Q: What is the target?

A: It is the small ubiquitin-related modifier (SUMO) of Parelaphostrongylus tenuis. The site is a face of its beta sheet and the adjoining loops, with hydrophobic patches among charged side chains.

Q: The target sequence is: MADNDNGAPAAADAAVKYIKLKVVSQDSNVVKFRVRNRMAMSKLKRSYADRTGVAVSSLRFIFDGRPIRDDDTPETLDLQDDDMIEVYQEQLEGRQ

The starting antibody Fv is: VH: EVQLVESGGGLIQPGGSLRLSCAASGLTLSDYTMSWVRQAPGKGLEWVSVLIWERIKFYAGSVKGRFTISRDNSKNTLYLQMNSLRAEDTAVYYCARKIDRKRPYVWGQGTTVTVSS VL: DIQMTQSPSSLSASVGDRVTITCRASQSVSNYLNWYQQKPGKAPKLLIYAGSTLQSGVPSRFSGSGSGTDFTLTISSLQPEDFATYYCQQSGAFHMWTFGPGTKVDIK

Co-folded model of the target and the binder:
Amino acid sequence: MADNDNGAPAAADAAVKYIKLKVVSQDSNVVKFRVRNRMAMSKLKRSYADRTGVAVSSLRFIFDGRPIRDDDTPETLDLQDDDMIEVYQEQLEGRQ
Amino acid sequence: EVQLVESGGGLIQPGGSLRLSCAASGLTLSDYTMSWVRQAPGKGLEWVSVLIWERIKFYAGSVKGRFTISRDNSKNTLYLQMNSLRAEDTAVYYCARKIDRKRPYVWGQGTTVTVSS
Amino acid sequence: DIQMTQSPSSLSASVGDRVTITCRASQSVSNYLNWYQQKPGKAPKLLIYAGSTLQSGVPSRFSGSGSGTDFTLTISSLQPEDFATYYCQQSGAFHMWTFGPGTKVDIK
């Protein structure tokens, strides 16, 4: 049984809308989040960084081919339940 | 109106180099994941390369080490530098924006590269 | 890599026919599956995205269904302008698009 980690307990779902999101890395690891529709995405980014042990500043979060900004919300991105967010760890490419 | 216009194709001998350009209007390229896709004569569509954000780049195995994707934000133009060209690189090359739910998918009209041995 | 297959590779049909084209992915792509139409000498045109969502301006005779590994494009009543090659394309492997080999729809 999973209570939500990013807000009110499951019973509050009836009064406050939450959506489930999947954050997927290139190696196919998935971290699931339950977020409020108006929650700033910076919170999701920091929670992901904390869980994976990587500095948040090195991570790039992409939804539908576009970068997610810190002040974006599920509402401004029109995120739906079970939507997938791509995450990359940015590394500078050497000259080729 | 969103428009992507490819240019720089032509006839080249094996081992040669070409630089393809994709000029964008109505679309700021740095806001989107951008790709090159090609189609050999009589064949299907093949993904070639993708540029994500500023510097995150990936390539199909068949072109890795020979092709380089890049972007000049001041000219709003995507590039594909193609080195060590082979006959199998003969194709129409399209630049394309990755599909999202809020904005229509956009393809250019393509530019033709012919590598004749 | 995700391998994409399409069936049939080609078909002949008459105006008014119901046409069904299938696409299979070697592993699940959830609903991240697109359908394109391409006519000779033209760039591909998006018909269906996210498995079943009709792109704006595309006639309602086109529909898509499926999720996971098995997907279907249906043309309910084939029109003269629908003779073309149709491609499926997965975007579930988030940076590496893979296209099916195509299905050519010809006039009978």

How are candidates judged?

A: Each is compared with the parent, the best design so far. All structures and binding effects are computed rather than measured. Numbering is sequential along each chain, and residues without a heavy-chain or light-chain label belong to the target.

Q: What happens with heavy-chain R to K at position 55 and D to L at position 100, plus light-chain G to I at position 92?

A: Predicted affinity rises, and this becomes the parent. Heavy-chain L100 keeps the contact with target D64 while removing an acid beside an acid, a plausible benefit. Heavy-chain K55 loses the arginine's contact with L92, and light-chain I92 newly grazes V24, S28 and V30. The substitutions share the credit.

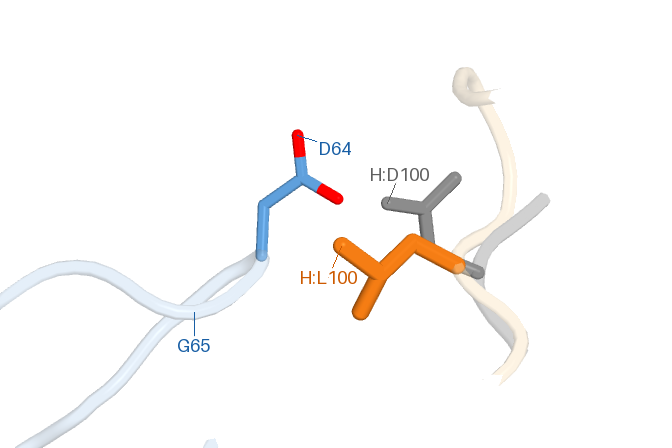
Heavy-chain D to L at position 100 near target D64 and G65, with the old side chain gray, the new one orange and target residues blue. Throughout, dashed lines are the polar contacts of just the one model drawn; the description keeps to bonds found in a majority of the models.

Q: And light-chain F to Y at position 94?

A: Predicted affinity is about the same, so the parent stays. The ring keeps its neighbors, including target E86 and Y88, and adds hydrogen bonds to the Q26 and V87 backbone. These may only repay the cost of taking a hydroxyl out of water.

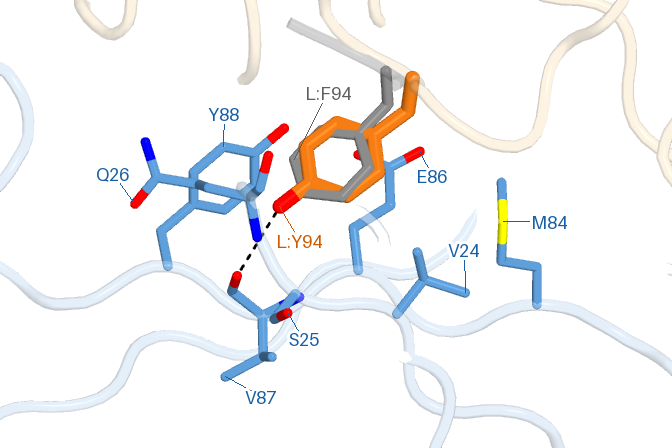
Light-chain F to Y at position 94, with target Q26, E86, V87 and Y88.

Q: What about heavy-chain W to D at position 53 with light-chain A to L at position 93?

A: Predicted affinity increases, and both carry forward. The tryptophan lay against target R60, I62 and P67; the aspartate instead forms a salt bridge with R60. Light-chain position 93 only brushes S28 either way. Charge pairing may help, but the pose also shifts, blurring the cause.

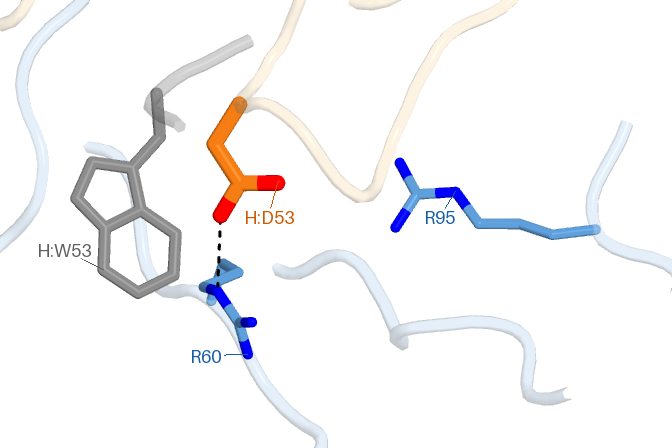
Heavy-chain W to D at position 53, with target R60 and R95.

Q: Suppose the heavy chain takes D to S at position 53 and K to F at position 102?

A: Predicted affinity falls. Serine gives up the salt bridge to target R60. Phenylalanine rests against F63 and D78 but loses the lysine's hydrogen bonds and its salt bridge to D78. Either lost charge pair could matter.

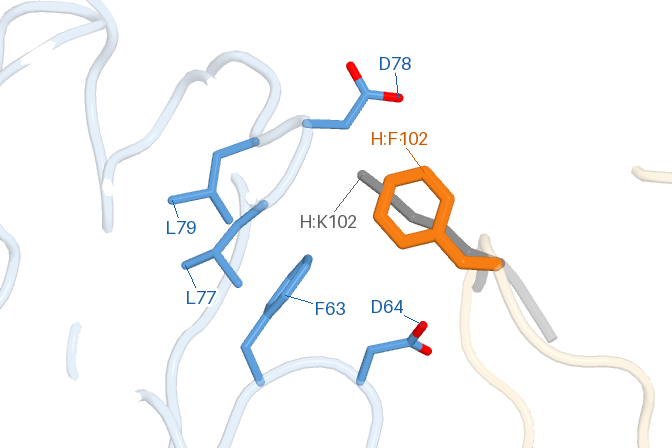
Heavy-chain K to F at position 102, with target F63, D64 and D78.

Q: How about heavy-chain Y to N at position 32, K to R at position 55 and L to D at position 100?

A: Predicted affinity is lower. Asparagine barely reaches target R66, where tyrosine packed, and aspartate puts negative charge back beside D64. Arginine preserves the E90 salt bridge, making it the least likely cause.

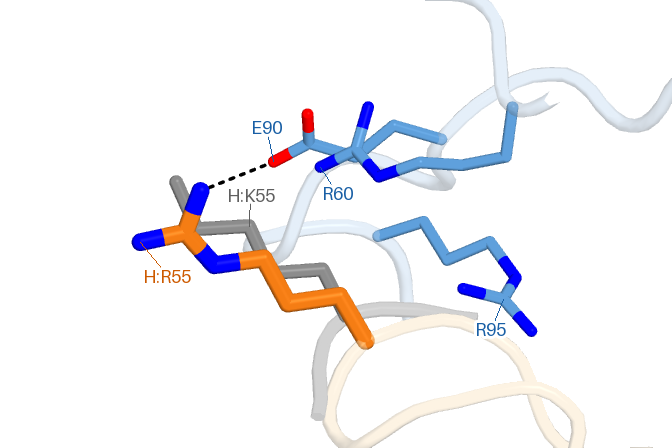
Heavy-chain K to R at position 55, with target R60, E90 and R95.

Q: What of heavy-chain T to N at position 33, L to F at position 100 and K to H at position 102?

A: Predicted affinity decreases. Heavy-chain N33 retains the backbone hydrogen bond with target G65, and heavy-chain F100 gains one to D64 while leaving G65. Histidine, shorter and mostly neutral, loses the lysine's bonds to D64 and D78, perhaps the larger cost.

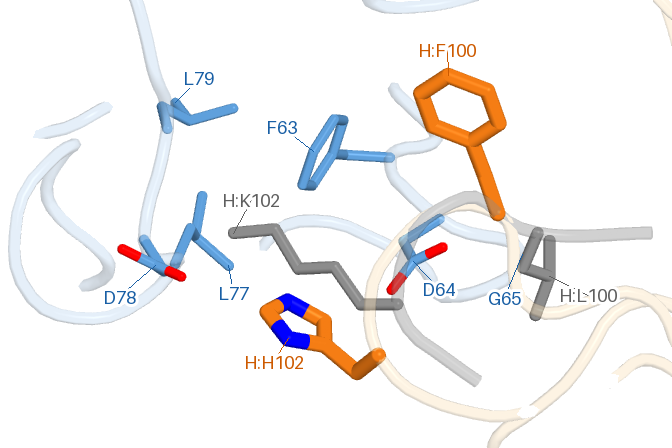
Heavy-chain K to H at position 102 and L to F at position 100, with target F63, D64, G65 and D78.

Q: And heavy-chain I to L at position 52, K to T at position 55 and Y to L at position 59?

A: Predicted affinity falls sharply. Threonine trades the salt bridge with target E90 for a hydrogen bond to R60. Heavy-chain L52 still meets I62 and Y88, and heavy-chain position 59 loses only a faint touch on Q96. These contacts do not fully explain so large a drop.

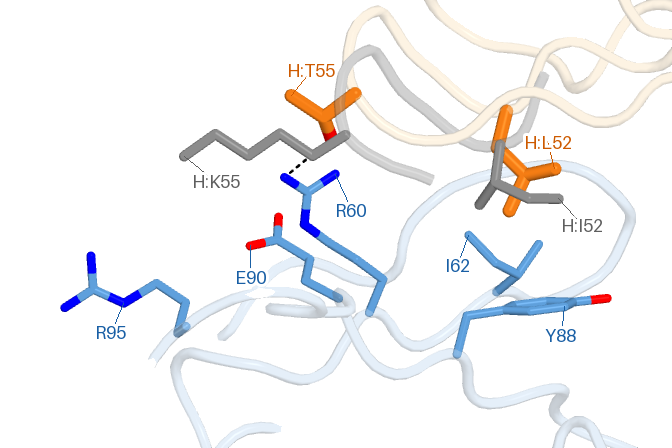
Heavy-chain K to T at position 55 and I to L at position 52, with target R60, I62, Y88 and E90.

Q: What does heavy-chain I to K at position 56 do alone?

A: It lowers predicted affinity. Isoleucine packs against target R60, Y88, Q89 and E90. Lysine adds hydrogen bonds to Q26 and the Q89 backbone but leaves R60 and E90. Branched hydrophobic packing seems worth more here than the new polar bonds.

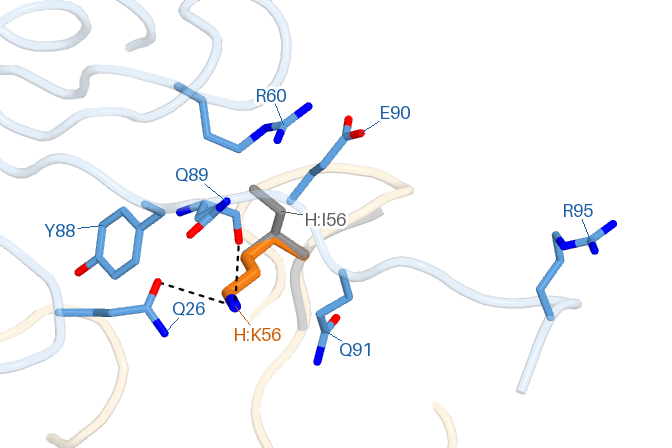
Heavy-chain I to K at position 56, with target Q26, R60, Y88, Q89 and E90.

Q: What about heavy-chain K to E at position 55, with light-chain F to L at position 94 and H to R at position 95?

A: Predicted affinity decreases. Glutamate cannot pair with the acidic target E90, so that salt bridge disappears. Light-chain L94 gains a backbone hydrogen bond to E86 but leaves Y88, while light-chain R95 keeps the Q26 contact. The charge reversal is a reasonable suspect.

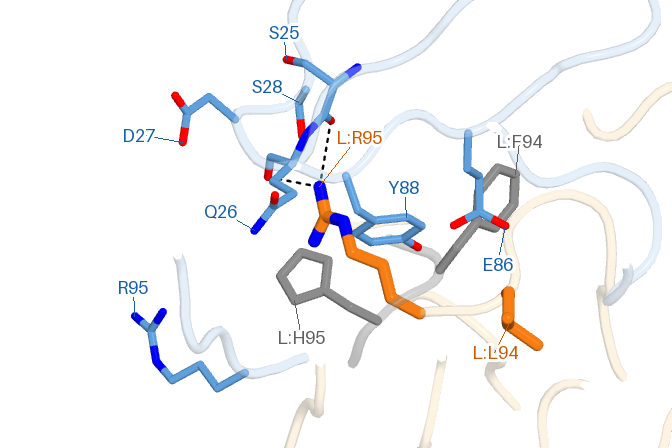
Light-chain F to L at position 94 and H to R at position 95, with target Q26, E86 and Y88.

Q: How does heavy-chain D to Q at position 53 fare with L to I at position 100?

A: Predicted affinity is lower. Glutamine touches target R60, I62 and P67 but forms no salt bridge, and isoleucine keeps D64 while losing G65. As with serine, the result fits a preference for an acid facing R60, without isolating it.

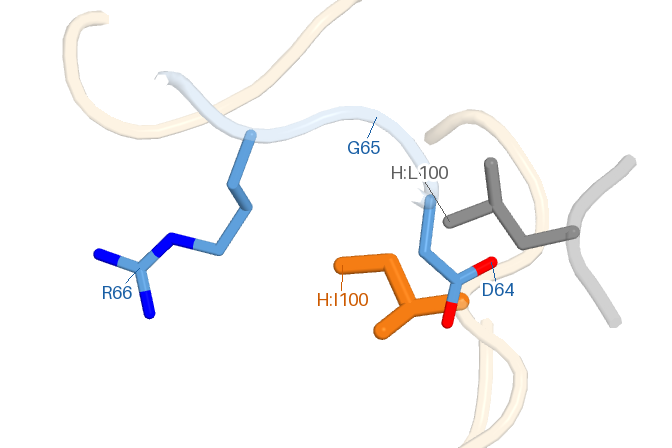
Heavy-chain L to I at position 100, with target D64, G65 and R66.

Q: And heavy-chain Y to A at position 32 by itself?

A: Predicted affinity falls. The ring lies against target R66, whereas alanine only grazes G65. Heavy-chain R103 also loses its salt bridge to D64. An aromatic face suits arginine's flat, charged group, and it may steady the neighboring loop too.

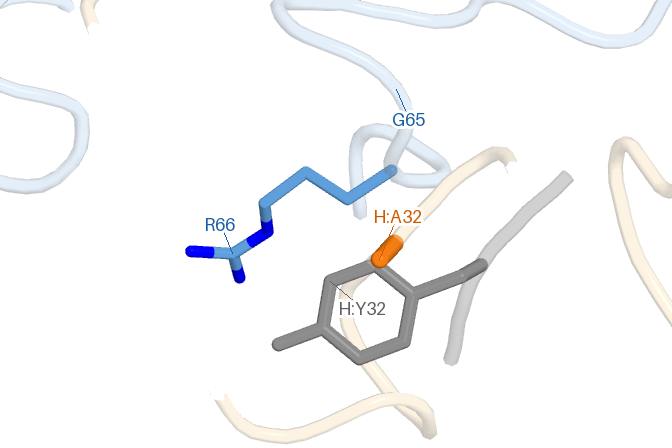
Heavy-chain Y to A at position 32, with target G65 and R66.

Q: What follows from heavy-chain T to S at position 33 and L to D at position 100?

A: Predicted affinity decreases. Serine preserves the backbone bond with target G65. Aspartate loses the leucine's G65 contact and again sits beside D64, so repulsion is the likelier explanation.

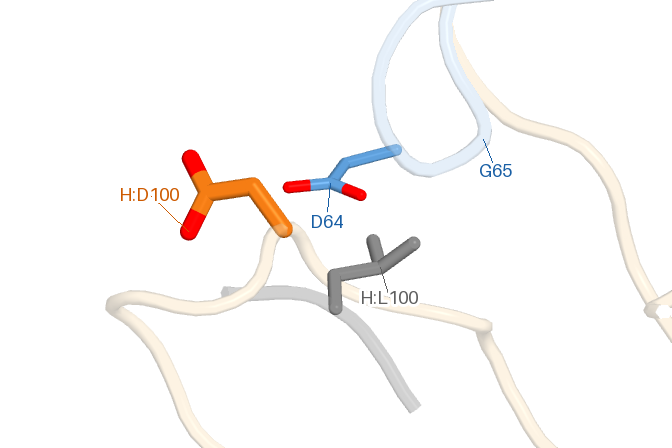
Heavy-chain L to D at position 100, with target D64 and G65.

Q: What about light-chain F to L at position 94 alone?

A: Predicted affinity rises, giving a new parent. Leucine keeps the ring's contacts with target E86 and Y88, adds I62, and forms backbone hydrogen bonds to E86 and Y88. The smaller side chain may let the loop settle against the strand. Heavy-chain K102 loses some contacts, evidently at a tolerable cost. The earlier decrease with this leucine probably came from its companion substitutions.

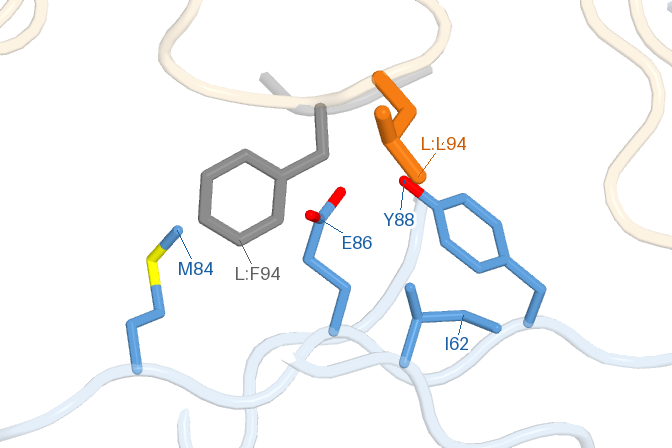
Light-chain F to L at position 94, with target I62, M84, E86 and Y88.

Q: And heavy-chain T to A at position 33 and Y to G at position 59, plus light-chain I to V at position 92?

A: Predicted affinity is higher, and all three enter the parent. Alanine sheds the threonine's other contacts with target I62 and G65 but keeps the backbone-to-backbone bond with G65. Valine sits against M84, which isoleucine only skimmed. Heavy-chain position 59 has no lasting contact either way. Elsewhere, heavy-chain D31 pairs with R66 and heavy-chain K55 and K57 bond to Q91, so smaller side chains may allow better seating.

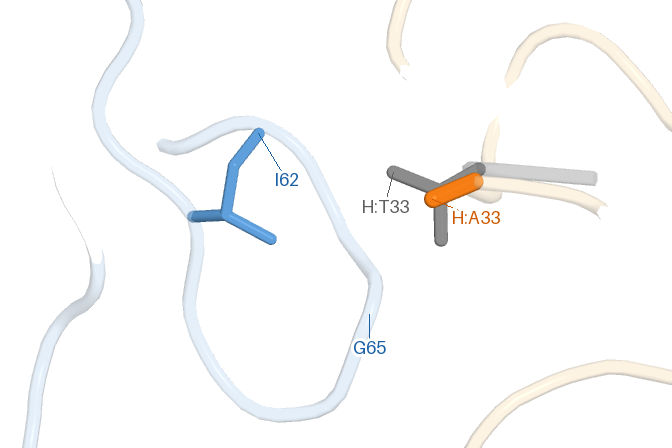
Heavy-chain T to A at position 33, with target I62 and G65.

Q: Suppose we take heavy-chain Y to A at position 32 and I to L at position 52, with light-chain H to D at position 95?

A: Predicted affinity is much lower. Alanine again abandons target R66, and the salt bridge from heavy-chain D31 goes too. Leucine slides from Y88 toward P67. Aspartate hydrogen-bonds to Q26 but loses the histidine's packing on Q26 and Y88. These losses probably add up.

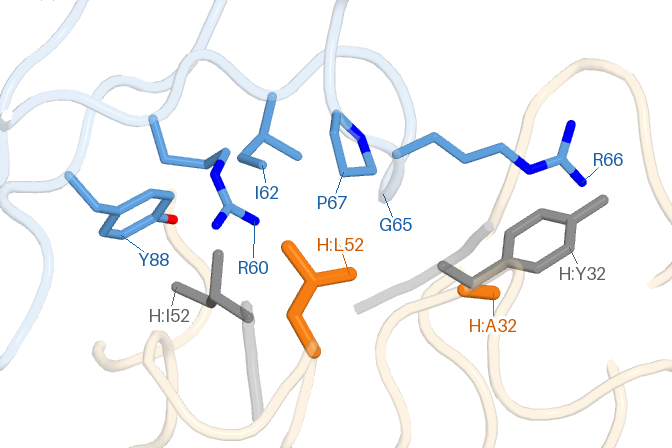
Heavy-chain I to L at position 52 and Y to A at position 32, with target I62, R66, P67 and Y88.

Q: What of heavy-chain L to K at position 100 and R to W at position 103, with light-chain Y to T at position 32?

A: Predicted affinity decreases steeply. Lysine loses target F63 and the backbone bond to D64, and forms no salt bridge. Tryptophan removes a like charge beside R66 but reduces the D64 salt bridge to a hydrogen bond. Threonine loses the tyrosine's hydrogen bond and most of its packing at M84. Any of these could contribute.

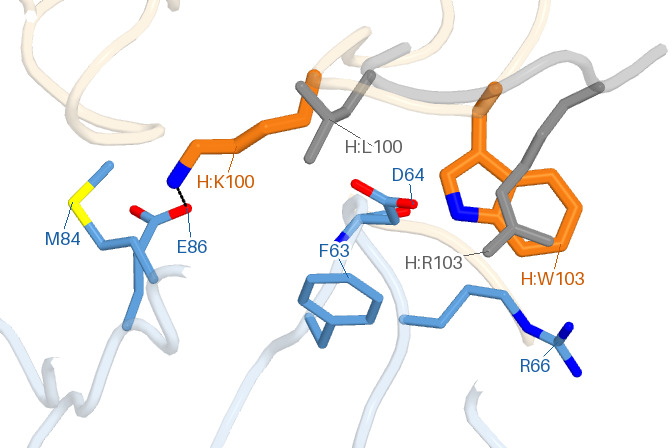
Heavy-chain L to K at position 100 and R to W at position 103, with target F63, D64 and R66.

Q: And light-chain V to I at position 92?

A: Predicted affinity falls. Both side chains contact target M84, so the local contacts do not explain it. The extra carbon may nudge the interface, since heavy-chain D31 loses R66 and heavy-chain L100 loses F63 and its D64 backbone bond, although other contacts form.

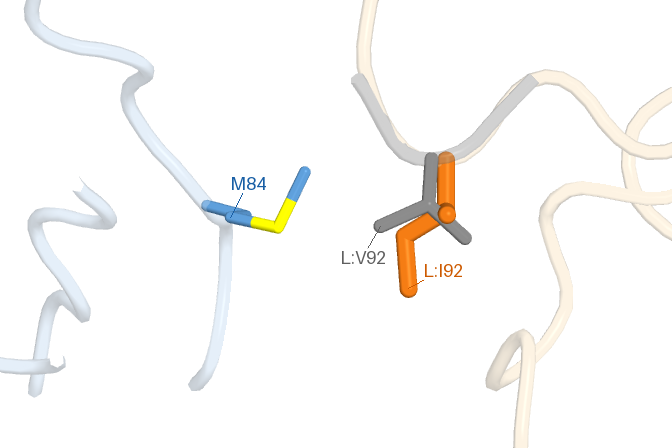
Light-chain V to I at position 92, with target M84.

Q: How about heavy-chain K to R at position 55 and Y to G at position 105, with light-chain L to S at position 93?

A: Predicted affinity falls substantially. Arginine gains a salt bridge to target E90, but serine gives up the leucine's packing on V24 and E86, and heavy-chain K98 loses its E86 salt bridge. Heavy-chain position 105 makes no steady contact, though glycine might loosen that loop.

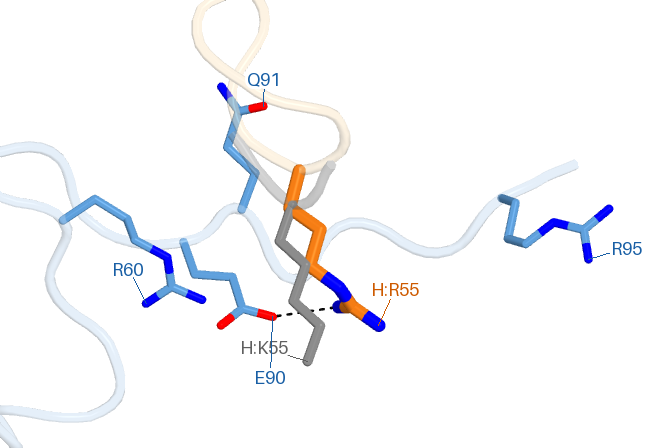
Heavy-chain K to R at position 55, with target R60, E90 and Q91.

Q: Which design is best overall?

A: It is the parent with heavy-chain A33, D53, K55, G59 and L100 and light-chain V92, L93 and L94. Its predicted affinity is far higher than the start's, and its modelled interface is confident.

Its sequence is: VH: EVQLVESGGGLIQPGGSLRLSCAASGLTLSDYAMSWVRQAPGKGLEWVSVLIDEKIKFGAGSVKGRFTISRDNSKNTLYLQMNSLRAEDTAVYYCARKILRKRPYVWGQGTTVTVSS VL: DIQMTQSPSSLSASVGDRVTITCRASQSVSNYLNWYQQKPGKAPKLLIYAGSTLQSGVPSRFSGSGSGTDFTLTISSLQPEDFATYYCQQSVLLHMWTFGPGTKVDIK

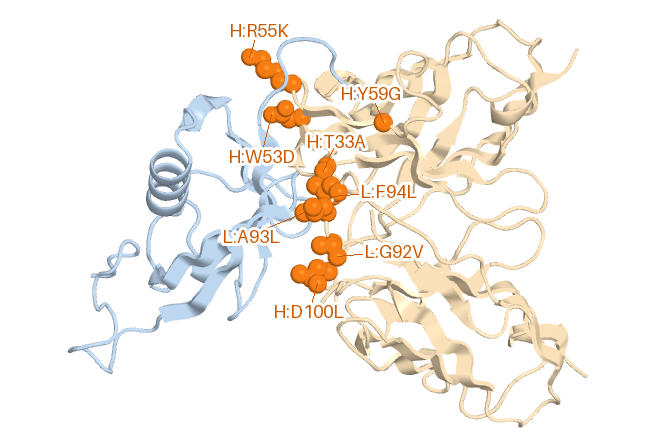
The final complex, with the target pale blue, the binder pale orange and side chains that differ from the start as orange spheres.

Q: What does this target want from a binder?

A: Single substitutions give the clearest evidence. The predictions favor aromatic heavy-chain Y32 against target R66, hydrophobic heavy-chain I56 against R60 and Y88, light-chain L94 near I62, E86 and Y88, and compact light-chain V92 at M84.

More tentatively, they favor an acid at heavy-chain position 53 facing R60, a base at heavy-chain position 55 near E90, and leucine at heavy-chain position 100 and light-chain position 93. The best design also retains packing from heavy-chain I52 and light-chain Y32 and H95, and salt bridges from heavy-chain K98, R101 and R103 to target E86, D83 and D64.

The predictions argue against acids beside target D64 or E90, against stripping the aromatic contacts, and against trading hydrophobic packing for extra hydrogen bonds.